Interviewer: The target is a bacterial TfoX N-terminal domain-containing protein: MTAKDFQRIALSLDGVEEGSHMGAVDFRVGGRIFATLASVKQGYGNLMLTPEVQAEFLAERPDLFLPIHGGWGKMGMTYIRLAEADEDSLRGALHSAWKLRMDKNKKSGKSAGRRAGKAAKSR

The starting nanobody is: QLQLVESGGGLVQAGGSMRLSCAASGSIDDYLMGWHRQAPGKQRELVAAIFEDTTYYDDSVKGRFTISRDNTKNTVYLQMNSLKVEDTAVYYCARAPAALLGSETYWGQGTQVTVSS

A model of the two together, with the target as the first chain:
């Protein structure tokens, strides 16, 4: 898969917006980053996972995933090797990062929509 | 320019406590914030880090040190309890952007912590 494939799949997820930070492309939901292309020159996509989900991905597909160096990797931030990814594996990985961000946004009182499902939206 | 200003260091007796502060001139939201330390003749080492509600501690400080942040004040803290002589070092605040890898880490000037027996 390529950086364009990563971008296409990320933007297909509900509520996702593309941004940039210090010249690197990032992907956000509810204004918060869940994935980036900051390491695309090294052949990686960057995923914001938890340490627990990162451990699962590393155990299942050590050929595909590795921790980001230093404190980022300790926090669960994870590279995906774009050359080793296929459509299904890249989609699954991006969906996991997106879902983790969506769940964090709900916990902090930020939801995908402030009035989702409320009758006021129909007016 | 981003500025990271550490404060709160000084001299403390072993078994004592100290709180370090790192005031950033810009937002710390969407950044990994961390404390590193460098003892004389040693390499700089990661002590603690925080991103959103996730924390990391080096094994040498687990249970003694607590990292925290206040995004409204753009400030990160390191509460250090049960201090040991081997905790003596210059402590550096660090900020790394979420969109980039740790190669874009920005460093403060450092604050000296000296633990006497």
């Amino acid at each position: 898969m390529t950086a364009k494939d990563f971008q296409r799949i990320a933007l297909s997820l509900d509520g996702v917006e593309e941004g940039s930070h210090m010249g690197a492309v990032d992907f956000r939901v509810g204004g918060r980053i869940f994935a980036t292309l900051a390491s695309v020159k090294q052949g990686y996509g960057n995923l914001m996972l938890t340490p627990e989900v990162q451990a699962e991905f590393l155990a299942e597909r050590p050929d595909l995933f590795l921790p980001i160096h230093g404190g980022w990797g300790k926090m669960g931030m994870t590279y995906i090797r774009l050359a080793e990814a296929d459509e299904d594996s890249l989609r699954g990985a991006l969906h996991s990062a997106w879902k983790l961000r969506m769940d964090k946004n709900k916990k902090s009182g930020k939801s995908a929509g402030r009035r989702a499902g409320k009758a006021a939206k129909s007016r | 320019q981003l500025q990271l200003v550490e404060s709160g260091g000084g001299l403390v007796q072993a078994g004592g406590s100290m709180r370090l502060s790192c005031a950033a001139s810009g937002s710390i939201d969407d950044y990994l914030m961390g404390w590193h330390r460098q003892a004389p003749g040693k390499q700089r080492e990661l002590v603690a880090a925080i991103f959103e509600d996730t924390t990391y501690y080096d094994d040498s400080v687990k249970g003694r040190f607590t990292i925290s942040r206040d995004n409204t004040k753009n400030t990160v803290y390191l509460q250090m309890n049960s201090l040991k002589v081997e905790d003596t070092a210059v402590y550096y605040c660090a900020r790394a952007p979420a969109a980039l890898l740790g190669s874009e880490t920005y460093w403060g000037q450092g604050t000296q912590v000296t633990v006497s027996s």

Designer: Every structure and binding effect here is computed rather than measured, so treat each as a plausible estimate.

Interviewer: Numbering sequentially along each chain, what does L to G at position 100, in the binder's CDR3, do?

Designer: Predicted binding is about unchanged, so the starting design stays the current lead. Leucine rests against target M22 and A38, whereas glycine makes a backbone hydrogen bond to target S39. Binder D29 and D30 lose their salt bridges to target R32, but binder P97 gains a backbone hydrogen bond to target W72. Gains and losses may cancel.

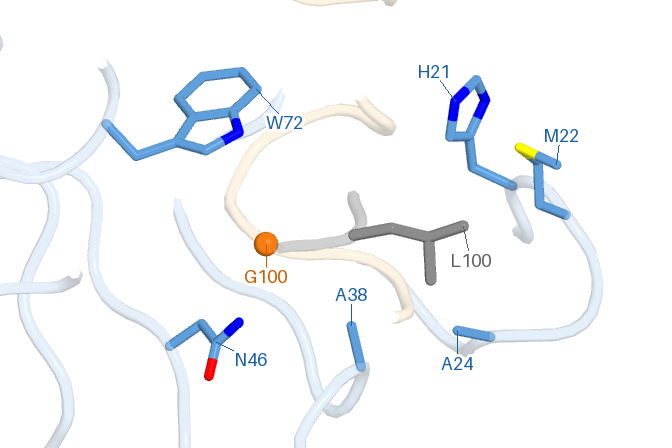
L to G at position 100 near target M22 and A38, with the old side chain gray, the new residue orange and target residues blue. These views use one predicted model apiece and draw its polar contacts as dashes; the text goes by what most predictions agree on, which may be fewer bonds.

Interviewer: What about F to V at position 51, in CDR2, with A to V at position 98, in CDR3?

Designer: That variant comes out behind in the prediction. Binder F51 lies against target M48, W72 and M77, a hydrophobic patch, while the shorter valine meets M75 instead. Binder V98 fits more closely against target I33 and M48 than alanine does. Losing the ring may outweigh that, though the effects aren't separated.

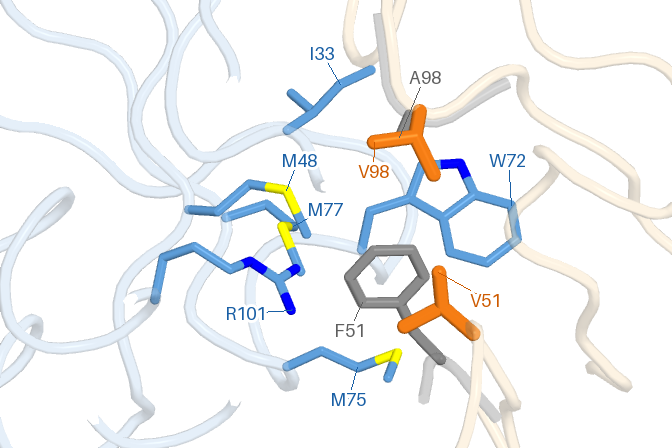
F to V at position 51 and A to V at position 98, with target I33, M48, W72, M75 and M77.

Interviewer: And D to W at position 30, in CDR1?

Designer: It comes out level in the prediction and isn't kept. The salt bridge to target R32 gives way to ring contacts with target H21, R28 and I33. The binder shifts, and its E52 loses salt bridges to target R101 and K104, perhaps offsetting the newly covered surface.

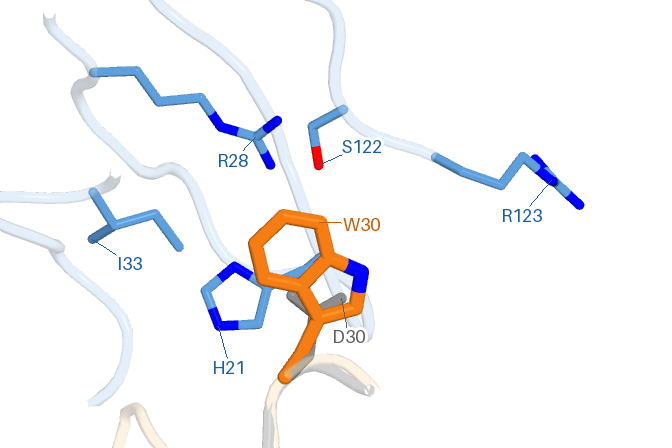
D to W at position 30 near target H21, R28 and I33, with the old binder laid onto the new pose.

Interviewer: How does L to V at position 32, also in CDR1, fare?

Designer: It is predicted to impair binding. Leucine spans target G71, W72 and M75. Valine keeps W72 and finds M77 but loses the others, suggesting that it is too short to fill this site.

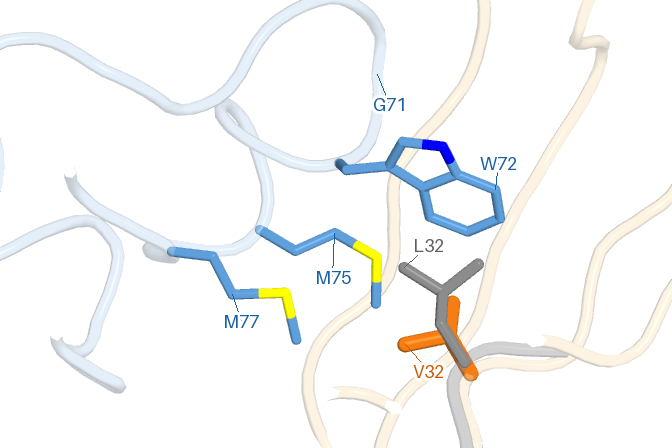
L to V at position 32, with target G71, W72, M75 and M77.

Interviewer: What happens with F to K at position 51?

Designer: The variant falls behind in the prediction. The ring's contacts with target M48, W72 and M77 disappear, and lysine puts a positive charge close to target R101. Repulsion and lost hydrophobic contact probably both contribute.

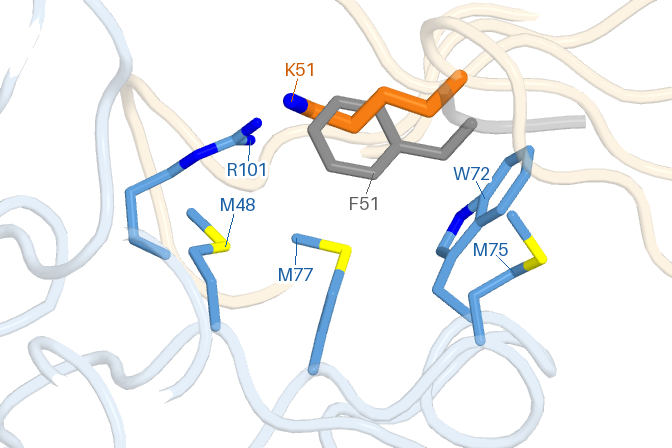
F to K at position 51, with target M48, W72, M77 and R101.

Interviewer: And F to Y at position 51 together with L to R at position 100?

Designer: This pair is predicted to improve binding, and the variant becomes the current lead. Tyrosine preserves the ring contacts with target M48, W72 and M77. Arginine lies along target M22, as leucine does, trades A38 for A24, and adds a hydrogen bond to the M22 backbone. That bond is a plausible gain, but this comparison cannot assign the credit.

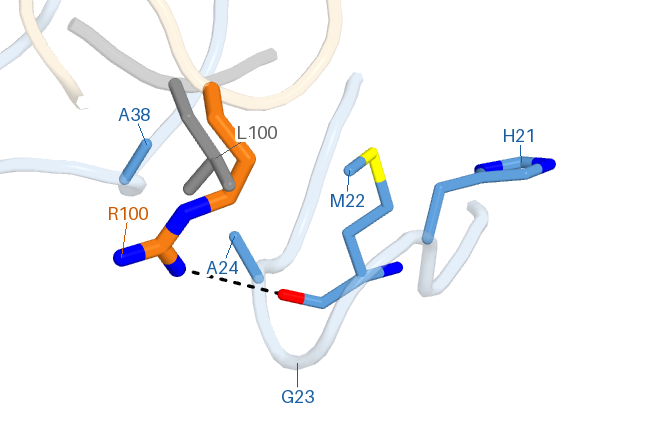
L to R at position 100, with target M22, A24 and A38.

Interviewer: What about S to I at position 103 and T to R at position 105, both in CDR3?

Designer: They come out ahead in the prediction and join the current lead. Neither old residue has a steady target contact. Afterwards the isoleucine only grazes target H69 and the arginine still has none, so direct contacts explain little. The loop may settle differently, since binder A98 now meets target W72, binder G102 makes a backbone hydrogen bond to it, and binder E104 bonds to the backbone of target G71.

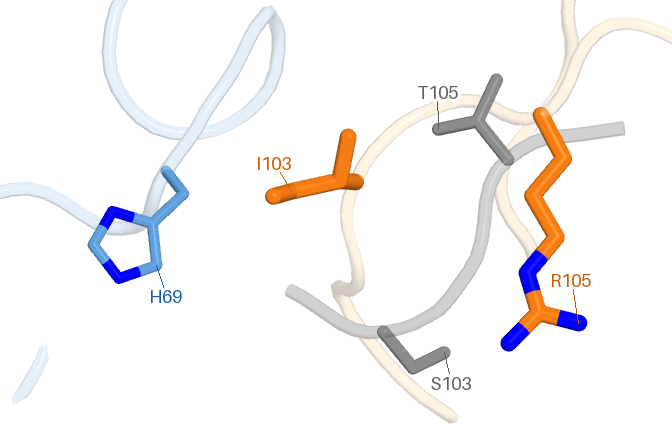
S to I at position 103 and T to R at position 105 near target H69, with the old binder laid onto the new pose.

Interviewer: How about Y to F at position 31, in CDR1, with A to V at position 99, in CDR3?

Designer: The prediction puts that far behind. Tyrosine only brushes target M22, while phenylalanine settles against H21 and M22. Binder residue 99 leaves target H21 for T36, M48 and a backbone hydrogen bond to N46. The pose changes and binder R100 loses target M22 and A24, so the new contacts may displace more useful ones.

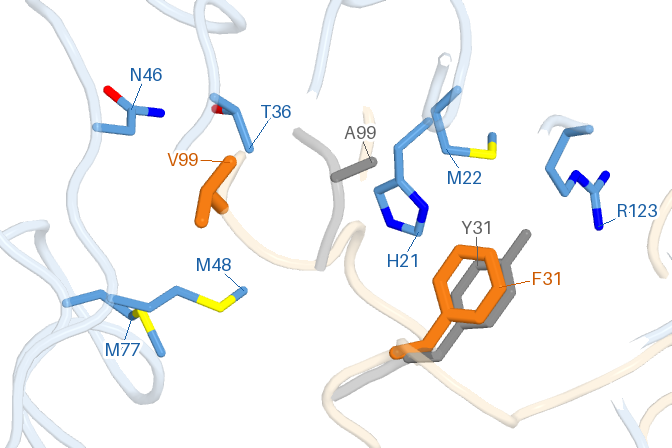
Y to F at position 31 and A to V at position 99 near target H21, M22, T36, N46 and M48, with the old binder laid onto the new pose.

Interviewer: And A to V at position 98 with E to H at position 104, both in CDR3?

Designer: Together they are predicted to impair binding severely. Valine keeps alanine's contact with target W72 and adds H21, I33 and M77. Histidine, however, loses glutamate's contact with target G70 and its hydrogen bond to the G71 backbone, and the binder moves. Either crowding by valine or the lost bond could be responsible.

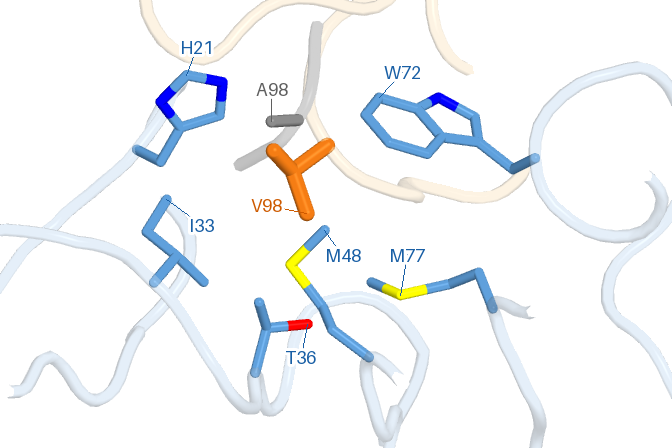
A to V at position 98, with target H21, I33, W72 and M77.

Interviewer: What comes of Y to W at position 56, in CDR2, plus A to S at position 99?

Designer: That variant comes out behind in the prediction. Binder residue 56 still leans on target K74, and binder residue 99 on target H21, so their own contacts don't explain it. The hydrogen bonds from binder G102 and E104 to target W72 and G71 vanish, which may reflect a disturbed CDR3.

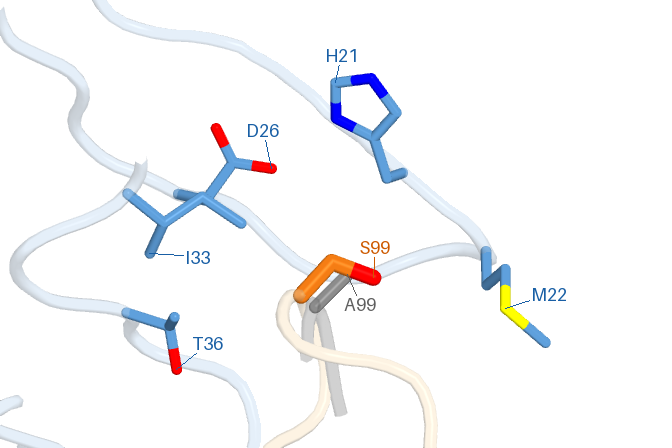
A to S at position 99, with target H21, M22 and D26.

Interviewer: What about R to Y at position 100 and L to F at position 101, its CDR3 neighbor?

Designer: They land far behind in the prediction. Arginine lies against target M22 and A24, while tyrosine bonds to the M22 backbone and meets A24 and A38. Leucine nestles among target N46, M48, I68 and W72, but phenylalanine sits against Y79 instead, in an altered pose. Vacating that hydrophobic site may be costly, though neither replacement is isolated.

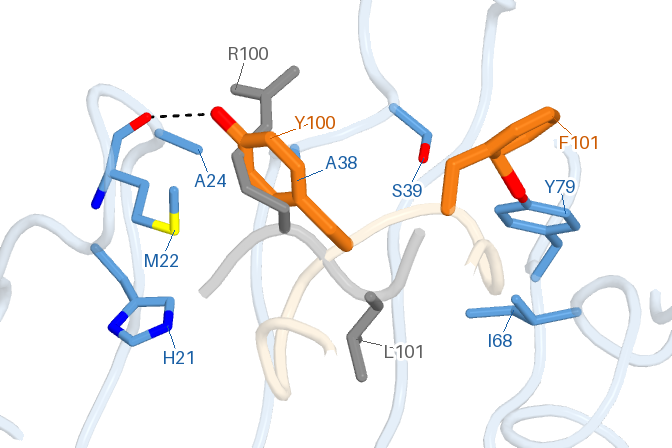
R to Y at position 100 and L to F at position 101, with target M22, A24, A38, I68 and Y79.

Interviewer: And Y to L at position 31?

Designer: It is predicted to impair binding. Tyrosine's glancing contact with target M22 goes, which seems too little to explain the result. Binder R100 also loses target A24, so the ring might help position CDR3.

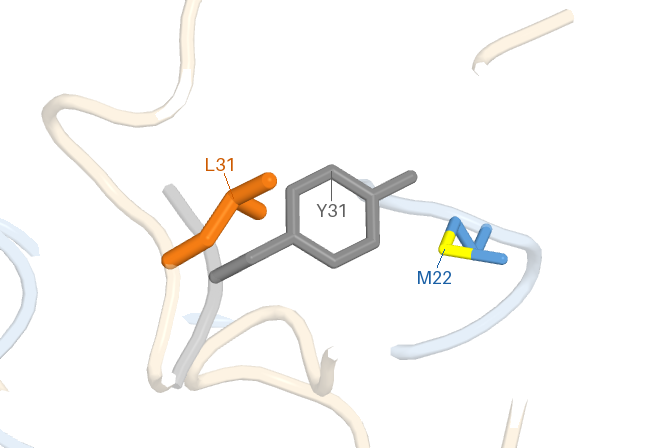
Y to L at position 31, with target M22.

Interviewer: How does Y to F at position 51 do alongside I to V at position 103?

Designer: It comes out far behind in the prediction. Tyrosine covers target M48, W72, M75 and M77, whereas phenylalanine retains only M48. Valine loses isoleucine's faint touch on target H69. The binder repositions, with its A99 and R100 leaving target H21, M22 and A24. The hydroxyl or the longer isoleucine may help hold the pose.

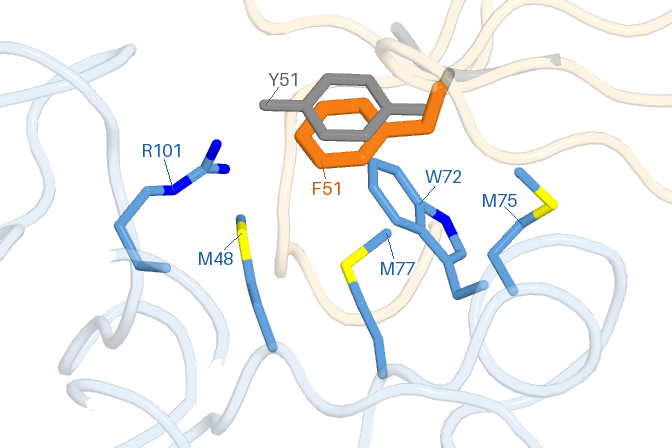
Y to F at position 51, with target M48, W72, M75 and M77.

Interviewer: What does L to F at position 32 do?

Designer: This replacement is predicted to improve binding and enters the current lead. Phenylalanine keeps leucine's contacts with target W72 and M75, gives up G71, and reaches M48 and M77. Flexible methionines fit well around aromatic rings, and the order of valine, leucine and phenylalanine suggests that filling this patch helps. The pose adjusts too: binder Y51 relinquishes target W72 and M75, while binder D30 gains a salt bridge to target R28.

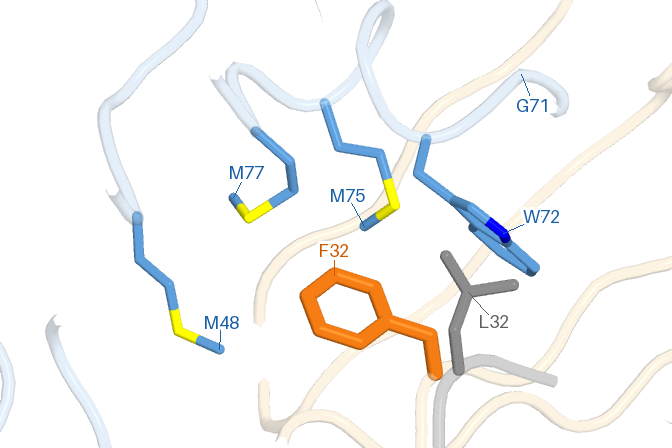
L to F at position 32, with target M48, G71, W72, M75 and M77.

Interviewer: And L to S at position 101 with R to N at position 105?

Designer: The pair is predicted to impair binding greatly. In the current lead, binder L101 contacts target I68, W72 and M77 and makes a backbone hydrogen bond to N46. Binder R105 now lies against target G70 and W72, bonding to the G70 backbone. Serine and asparagine merely skim this surface, probably being too short and polar to cover it.

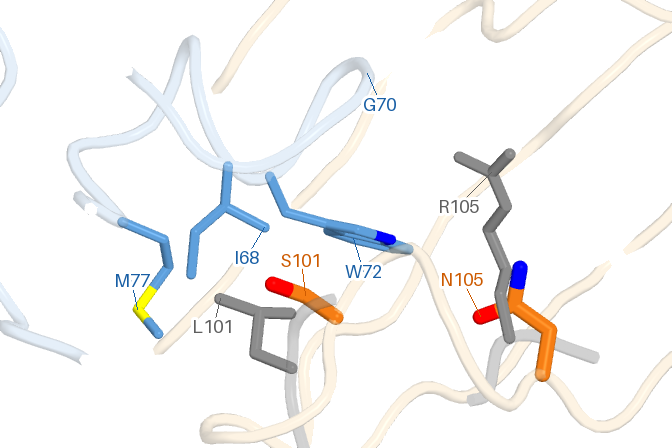
L to S at position 101 and R to N at position 105, with target I68, G70, W72 and M77.

Interviewer: What about R to L at position 100 alone?

Designer: It falls far behind in the prediction. Leucine keeps contact with target M22 and adds H21, but its side chain cannot make arginine's hydrogen bond to the M22 backbone. Binder R105 also loses target W72. This isolates a preference for arginine in the current lead, plausibly because of that bond.

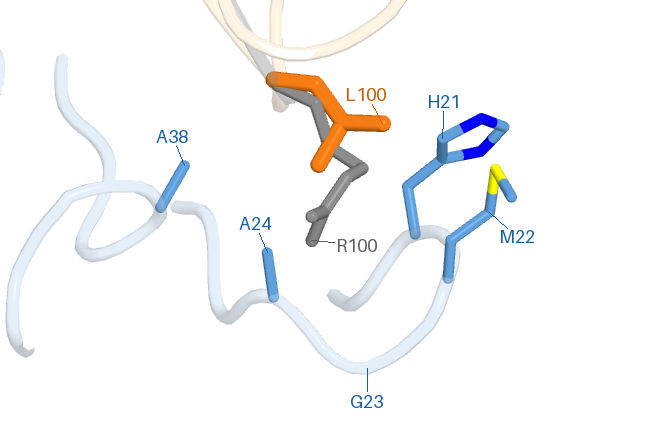
R to L at position 100, with target H21, M22 and A24.

Interviewer: And D to W at position 29, in CDR1, with F to L at position 32?

Designer: That variant comes out far behind in the prediction. Tryptophan rests against target R32 but cannot form aspartate's salt bridge. Leucine regains target G71 while giving up M48 and M77. The earlier comparison at position 32 suggests that losing the ring contributes, but tryptophan's share is unknown.

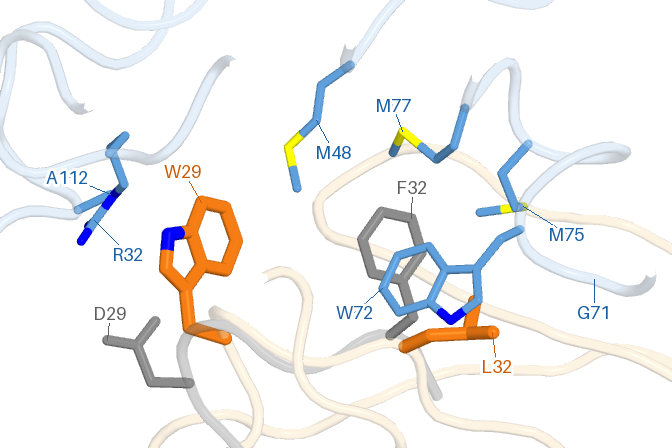
D to W at position 29 and F to L at position 32, with target R32, M48, W72, M75 and M77.

Interviewer: Which design is best overall?

Designer: The current lead, which comes out far ahead of the start in the prediction, with a confidently modelled interface. It carries L to F at position 32, F to Y at position 51, L to R at position 100, S to I at position 103 and T to R at position 105.

Its sequence is: QLQLVESGGGLVQAGGSMRLSCAASGSIDDYFMGWHRQAPGKQRELVAAIYEDTTYYDDSVKGRFTISRDNTKNTVYLQMNSLKVEDTAVYYCARAPAARLGIERYWGQGTQVTVSS

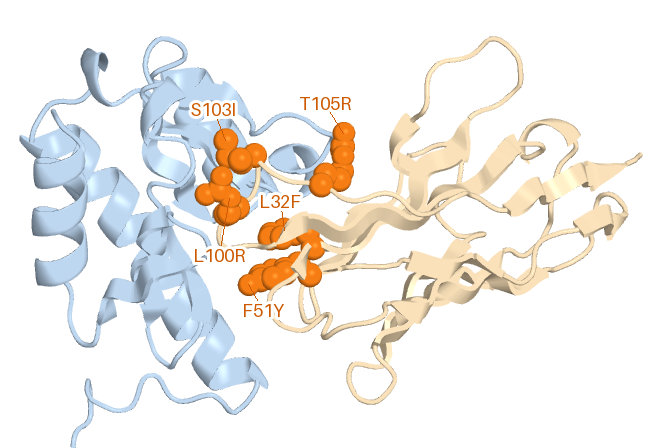
The whole final complex, with the target pale blue, the binder pale orange and side chains that differ from the start as orange spheres.

Interviewer: So what does this target want from a binder?

Designer: The predictions favor covering target M48, W72, M75 and M77 with phenylalanine at binder position 32, an aromatic ring at 51 and leucine at 101. Beside that patch, they favor arginine at binder position 100, bonded to the backbone of target M22. Binder I103 and R105 are supported as a pair, ending up against target A38 and S39, and G70 and W72, respectively.

Acidic binder residues complement the target's positive charges, with D29 and D30 facing target R32, D30 also reaching R28, and E52 meeting R32, R101 and K104. Position 30 does tolerate tryptophan in the starting design.

The predictions disfavor a smaller side chain at binder position 32, lysine at 51, and leucine in place of Y31 or R100. Less certainly, because these replacements come in pairs, they favor keeping alanine at binder positions 98 and 99 and glutamate at 104, and avoiding serine or phenylalanine at 101.